Designing a minibinder against a YkgJ family cysteine cluster protein

The starting design is a 63-residue, three-helix minibinder that lays its first helix across the target, a YkgJ family cysteine cluster protein from Methanomicrobiales. All structures and binding effects here come from prediction, not experiment.

Target: MCEPVPGASCNARRWRFTPFECQQCGECCSVIGQVLFISRDCGDGRYILTNRYTGEKTLVEVAPDQAALFGDRTTTERYPEACPFLRFRREDEKAFCAVHLTRPDMCRDFGCWRLLILKPDGSRAGRVMGRSHFCPDDADLARIWEDQVRDIEEPGDESWIRTVTSLLTLAGYIVRQ

Starting binder: SDDNRFYIILYFIVYFIMRKKGNKKDNKSEFYYLVDAAMELYQEHGLSPEEALDILFEELKKL

Co-folded model of the target and the binder:
Amino acid sequence: MCEPVPGASCNARRWRFTPFECQQCGECCSVIGQVLFISRDCGDGRYILTNRYTGEKTLVEVAPDQAALFGDRTTTERYPEACPFLRFRREDEKAFCAVHLTRPDMCRDFGCWRLLILKPDGSRAGRVMGRSHFCPDDADLARIWEDQVRDIEEPGDESWIRTVTSLLTLAGYIVRQ
Amino acid sequence: SDDNRFYIILYFIVYFIMRKKGNKKDNKSEFYYLVDAAMELYQEHGLSPEEALDILFEELKKL
Repeated sequence: MCEPVPGASCNARRWRFTPFECQQCGECCSVIGQVLFISRDCGDGRYILTNRYTGEKTLVEVAPDQAALFGDRTTTERYPEACPFLRFRREDEKAFCAVHLTRPDMCRDFGCWRLLILKPDGSRAGRVMGRSHFCPDDADLARIWEDQVRDIEEPGDESWIRTVTSLLTLAGYIVRQ
Repeated sequence: SDDNRFYIILYFIVYFIMRKKGNKKDNKSEFYYLVDAAMELYQEHGLSPEEALDILFEELKKL
């Protein structure tokens, strides 16, 4: 139930230091078609997405401002394992979800990082998923991780995050939770 | 990398199953432990992604 004033800011992740911000890289959406598929075309830009493993169904709707991009079949032809609603914008290869406003709760709740690691210019250098699954985009970061981070043992999650954040910050990276 | 792509798929499957059971994202430690354990199973046993998903899904149904 929305207020007339934009005050619906509460979400399931209100305890994060910063809001989760999709980097529009398309990596997760490019593989999730192995889990989610269209089981019904309901007409008028509406579809049923079904999870092939659990049977859960979600009614989704192609956003009006994404209809033209959704009609571009290039992404689905290039990435047959992608979510059927993933589209890369041709001019800059940014990833968009054609059903973003109505996407499944899983997609709303998915944070593809526990730690987002940025270069000073704001570009992504890498990320940590789950407990300690490291995904480098930057060769220097990959080397630092292998040499100094990989074998860090801490008694708990918060201690591990603090230690890693401090080390990477000293190395010149910006770390976001 | 193929490992990163597979990790993402495991994340979604475990998330869906745990959410359906009513103790999903709020038990963050257990969730991440299961995802990492599934990833180790895949890597240690030389399974194909499809084999690992089939085995993991059947085991996760029991939870």

Binder I8, Y11, F12 and F16 cover a largely nonpolar patch that includes target C28, V31, I32, M106 and F110, flanked by salt bridges from binder R5 and R19. The second helix reaches target G130 and R131, and the third touches target Y53. Each mutant is compared with the parent, the best binder so far.

The first mutant combines Y11Q, P49E and F57Y. Y11 rests on target F110, F57 rests on target Y53, and P49 has no lasting contact. The set is predicted to be helpful and becomes the parent. The pose shifts, Y57 stays on target Y53, and Q11 keeps target F110 while hydrogen bonding to the backbone of target C112. Its amide may suit this exposed backbone, though the changes share the credit.

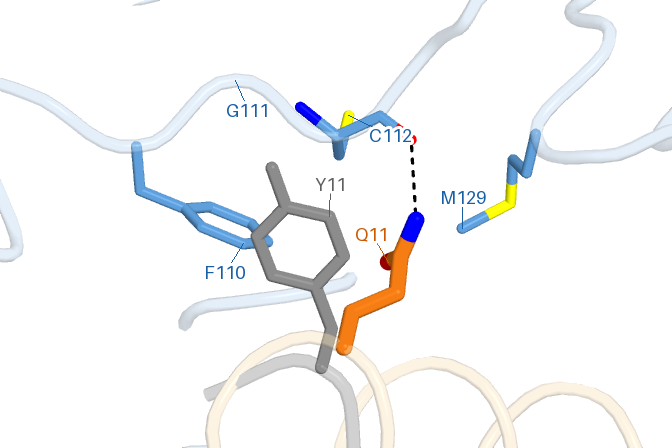
Y11Q near target F110 and C112, with the old side chain gray, the new one orange and target residues blue. Only one of the repeated predictions is pictured each time, with dashes for its possible hydrogen bonds; the text counts only contacts that most of the models share.

N4S, R5H and N27I alter residues that hydrogen bond to target E27 and H133, pair with target E81, and touch target W15, respectively. Predicted affinity is lower. The binder shifts, S4 only grazes the target, H5 forms no salt bridge and I27 loses contact. Weaker polar anchoring is a likely cause.

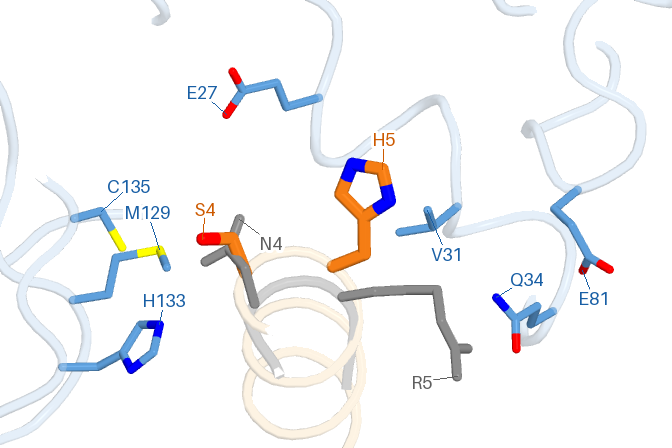
N4S and R5H near target E27, V31, E81 and H133.

Q11F, F12H and F16M come next. Q11 bonds to the target backbone, while F12 and F16 cover the patch around target V35 and M106. The combination is predicted to diminish binding. F11 cannot make the side-chain hydrogen bond, H12 loses target C28 and V35, and M16 keeps only target M106. Polar histidine may be a poor match for this greasy surface.

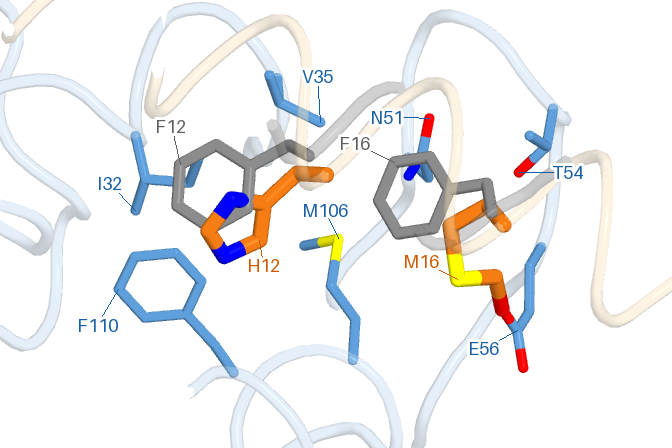
F12H and F16M near target I32, V35, M106 and F110.

In I8F, F16R and R19Y, the outgoing I8 sits on target E27, C28, V31 and M129, F16 covers target V35, N51, T54 and M106, and R19 brushes target D105. The mutant is predicted to be harmful. F8 adds target C112, R16 pairs with target E56, and Y19 reaches target R13 and W15. However, binder Q11 loses its backbone bond, perhaps crowded by F8.

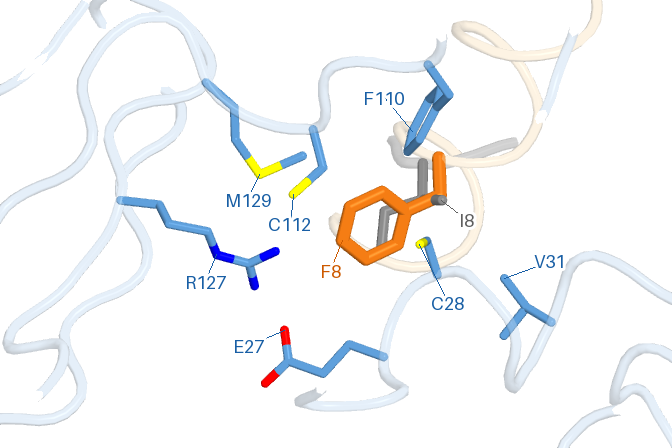
I8F among target E27, C28, V31, C112 and M129.

F16M returns, now with K25S and Y42V. Of the old residues, only F16 holds steady contacts, around target V35 and M106. The trio is predicted to boost binding and is carried forward. M16 trades target N51 for Y53, and binder Q11 adds a bond to the backbone of target G130. Flexible methionine evidently can fit here, suggesting that its companions caused the earlier setback.

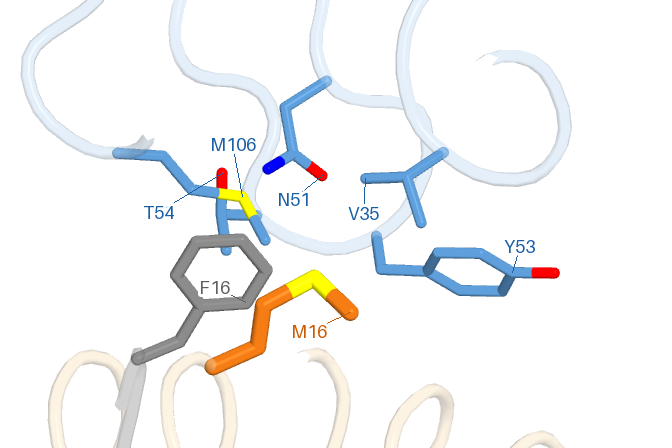
F16M near target V35, Y53, T54 and M106.

Q11Y and K61V replace the glutamine bonded to target C112 and G130 and a lysine lying on target Y53. Predicted affinity falls. Y11 bonds to the backbone of target G111 instead, and V61 loses contact. As with phenylalanine, a ring at position 11 seems a poor substitute for the amide.

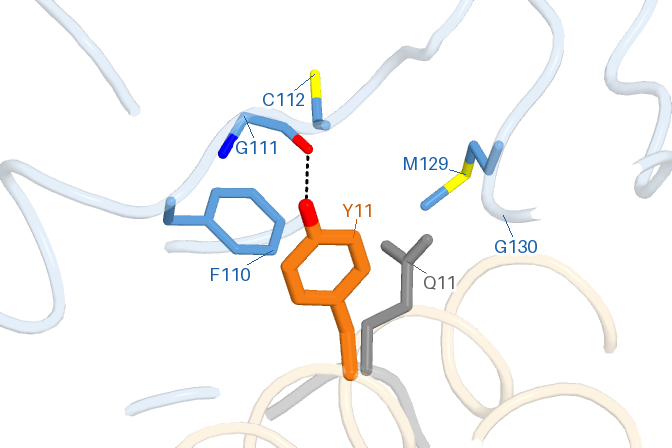
Q11Y near target F110, G111, C112 and G130.

K28W and L60I involve a lysine close to the like-charged target R16 and a leucine against target Y53. The pair is predicted to be harmful. W28 lies on target R16, removing the repulsion, but I60 scarcely reaches target Y53 and binder Y57 loses a hydrogen bond to target Q34. A looser third helix may outweigh the relief.

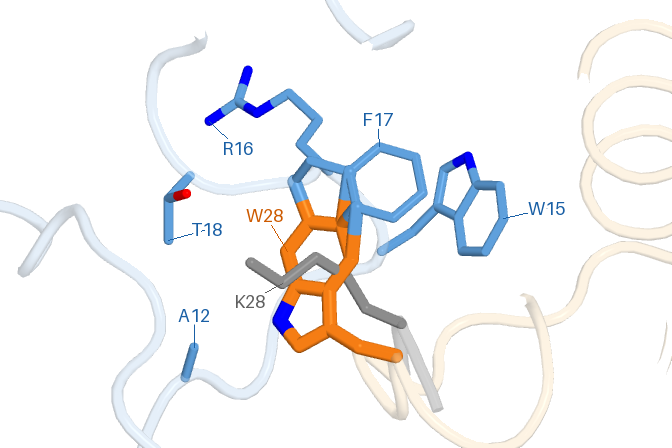
K28W near target W15, R16 and F17.

F12Y, Y57L and K61R change the central ring on target C28, V31, I32, M106 and F110, plus two residues touching target Y53. Binding is predicted to weaken. Y12 gains target V35 but leaves C28 and V31, L57 cannot bond to target Q34, and R61 loses contact. The added hydroxyl at position 12 may fit the nonpolar site badly.

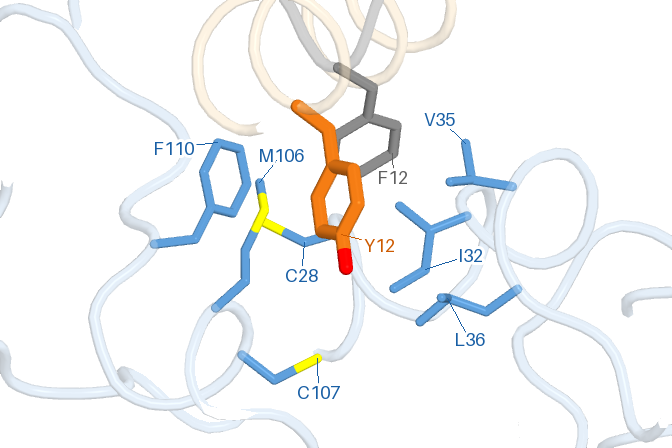
F12Y among target C28, I32, V35, M106 and F110.

N4D and E50Q alter an asparagine against target M129 and C135 and a glutamate without steady contact. Predicted affinity is higher, making this the parent. D4 keeps both neighbors and hydrogen bonds to target H133, plausibly because carboxylate is a strong acceptor. Q50 only skims target Y53, but binder E49 and L53 now engage target Q34, so either change could matter.

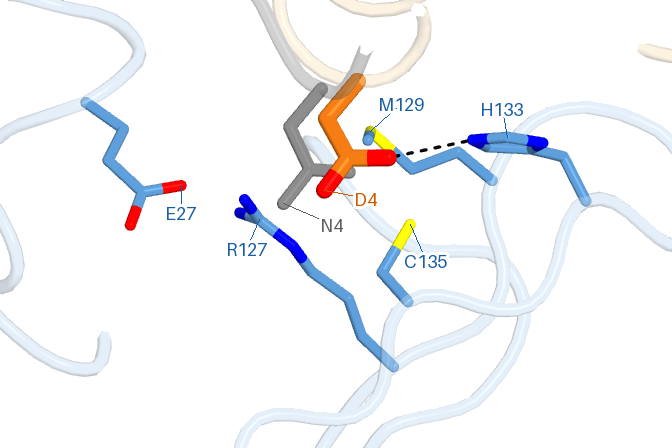
N4D near target M129, H133 and C135.

N23T and F31A both concern target W15, which N23 grazes and F31 lies against. The mutant is predicted to diminish binding sharply. Neither replacement holds a contact, the pose moves, and the second helix loses contacts with target R114, G130 and R131. The F31 ring probably helps seat that helix.

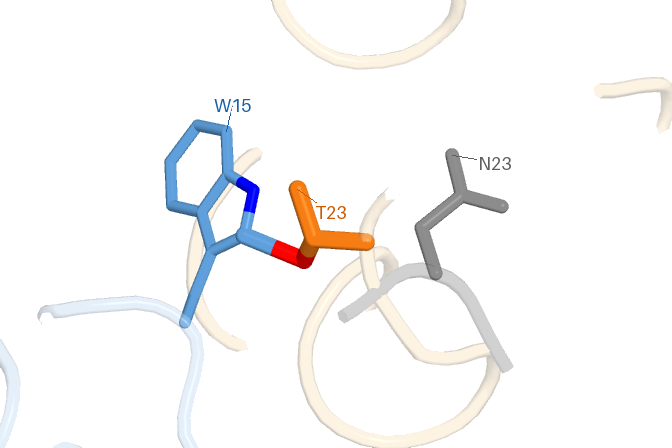
N23T near target W15.

R5L, F12L and Q50L put leucine in place of the arginine paired with target E81, the central phenylalanine, and a glutamine skimming target Y53. They are predicted to be harmful. L5 forfeits the salt bridge, L12 loses target C28 and M106, and L50 makes no lasting contact. Being nonpolar appears insufficient at position 12, where shape also seems to count.

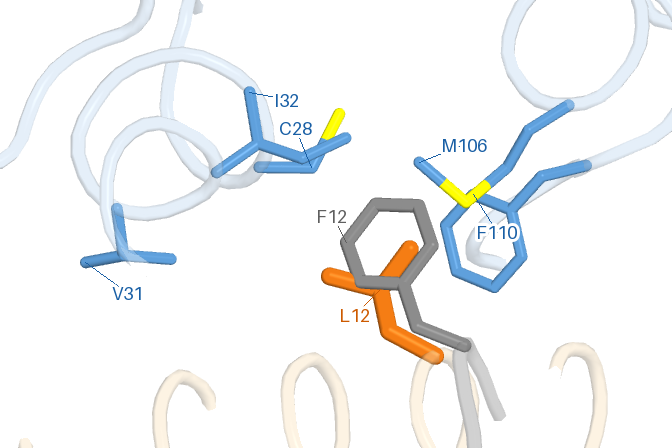
F12L near target C28, I32, M106 and F110.

In K24P, E40K and L53V, binder L53 touches target Q34 and Y53, K24 brushes target W15, and E40 has no steady partner. Predicted affinity drops. None of the new residues holds a contact, and binder E49 loses its bond to target Q34. Valine may be too short at position 53.

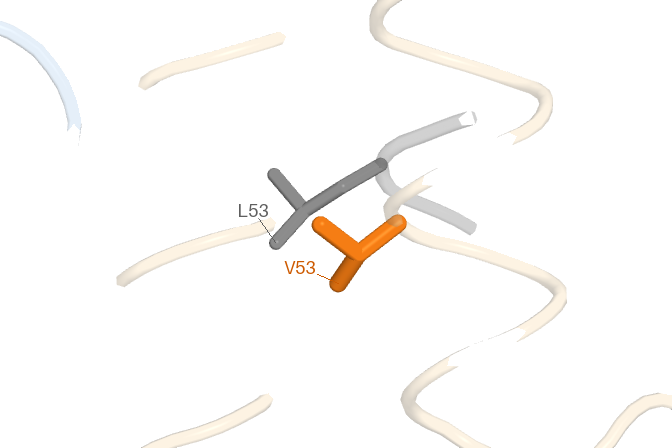
L53V, with the old binder overlaid on the new pose and no target residue near enough to draw.

K24P and L53V are then combined with I9L, at a residue that just reaches target V31 and Q34. Predicted affinity is far lower. L9, P24 and V53 touch target V31, W15 and Y53, respectively, but binder M16, V35 and L56 each lose a contact. V53 again misses target Q34, although the contacts do not explain the size of the drop.

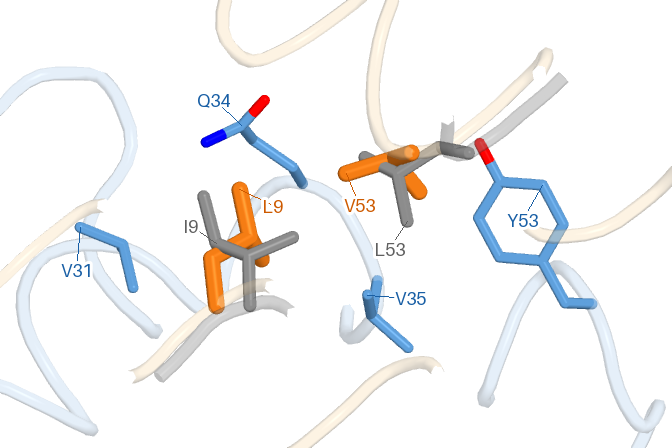
L53V and I9L near target V31, Q34, V35 and Y53.

D3E and S29N change residues that graze target H133 and D157, respectively. They are predicted to be harmless, with no clear gain, so the parent stays. E3 rests on target H133 and N29 hydrogen bonds to target R114. Such peripheral contacts may add little when competing with water.

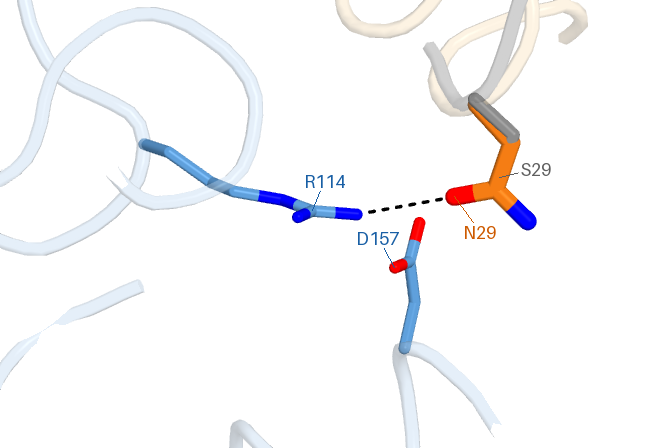
S29N near target R114 and D157.

R19K, S29N and M39Y replace an arginine bridging target D105 and D109, the same serine, and a methionine without steady contact. Predicted affinity is essentially unchanged, and the parent stays. K19 pairs only with target D109, while N29 and Y39 contribute little contact. Keeping the positive charge at position 19 may suffice.

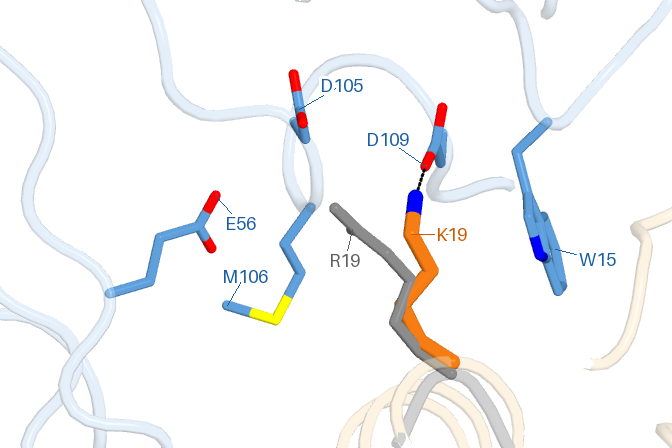
R19K near target D105 and D109.

D3E is next joined by D26K and Y32M. D3 skims target H133, D26 has no steady partner, and Y32 lies on target R114, G130 and R131 while bonding to the backbone of target W113. The set is predicted to be very harmful. M32 loses target R114 and the hydrogen bond. Since D3E was tolerated earlier and K26 makes no lasting contact, the missing tyrosine is the main suspect.

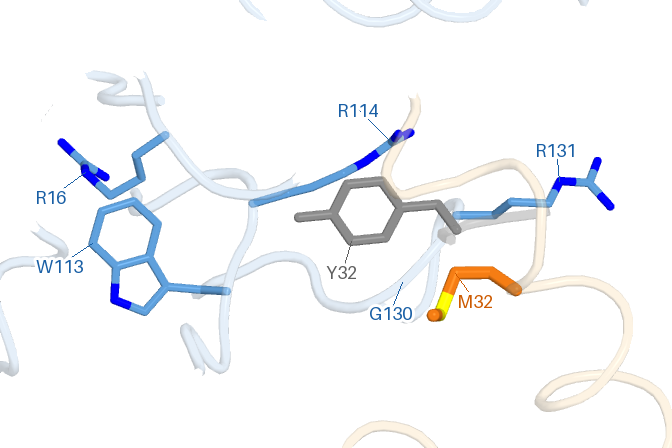
Y32M near target W113, R114, G130 and R131.

M16H, K24E and S25W alter the methionine on target V35, T54 and M106 and two loop residues brushing target W15. The mutant is predicted to diminish binding. W25 settles on target W15, but H16 keeps only target M106, and binder L56 and L60 leave target Y53. Like arginine before it, histidine may be too polar at position 16.

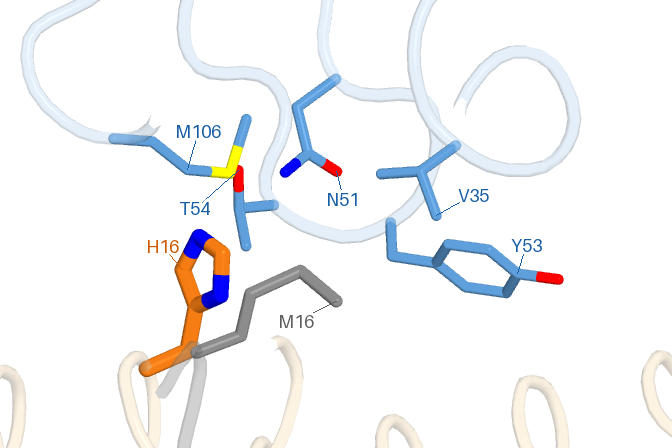
M16H near target V35, T54 and M106.

R5K, K28R and Y57E change residues that pair with target E81, sit near target R16, and lie on target Y53, respectively. Predicted affinity is much lower. K5 loses the salt bridge despite its charge, R28 touches target W15 but still faces target R16, and E57 hydrogen bonds to target Y53. Arginine's reach at position 5 or the ring at 57 may be what is missed.

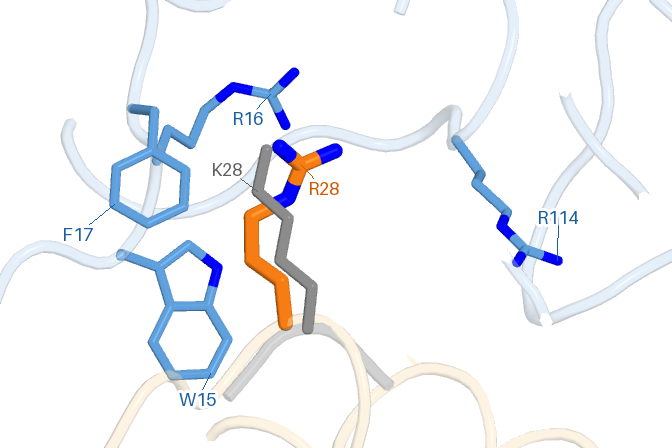
K28R near target W15, R16 and F17.

The best design carries N4D, Y11Q, F16M, K25S, Y42V, P49E, E50Q and F57Y. It is predicted to bind far better than the start, with a confidently modelled interface.

Final binder: SDDDRFYIILQFIVYMIMRKKGNKSDNKSEFYYLVDAAMELVQEHGLSEQEALDILYEELKKL

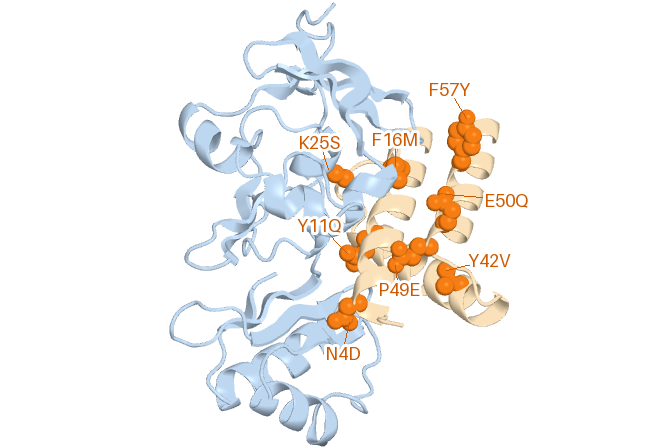
The final complex, with the target pale blue, the binder pale orange and changed side chains as orange spheres.

Because the changes came in groups, preferences at single positions are inferences. The predictions favor a nonpolar core of binder I8, F12 and M16 over target C28, I32, V35 and M106, with Q11 bonding to the backbone of target C112 and G130. Around it they favor D4 at target H133, R5 at target E81, and arginine or lysine at 19 near target D109. The second helix appears to need aromatic F31 on target W15 and Y32 by target W113 and R114, while the third uses L53, Y57 and L60 against target Y53. They disfavor rings at 11, replacing F12 or R5, strongly polar residues at 16, and smaller side chains at 31, 32, 53 and 57.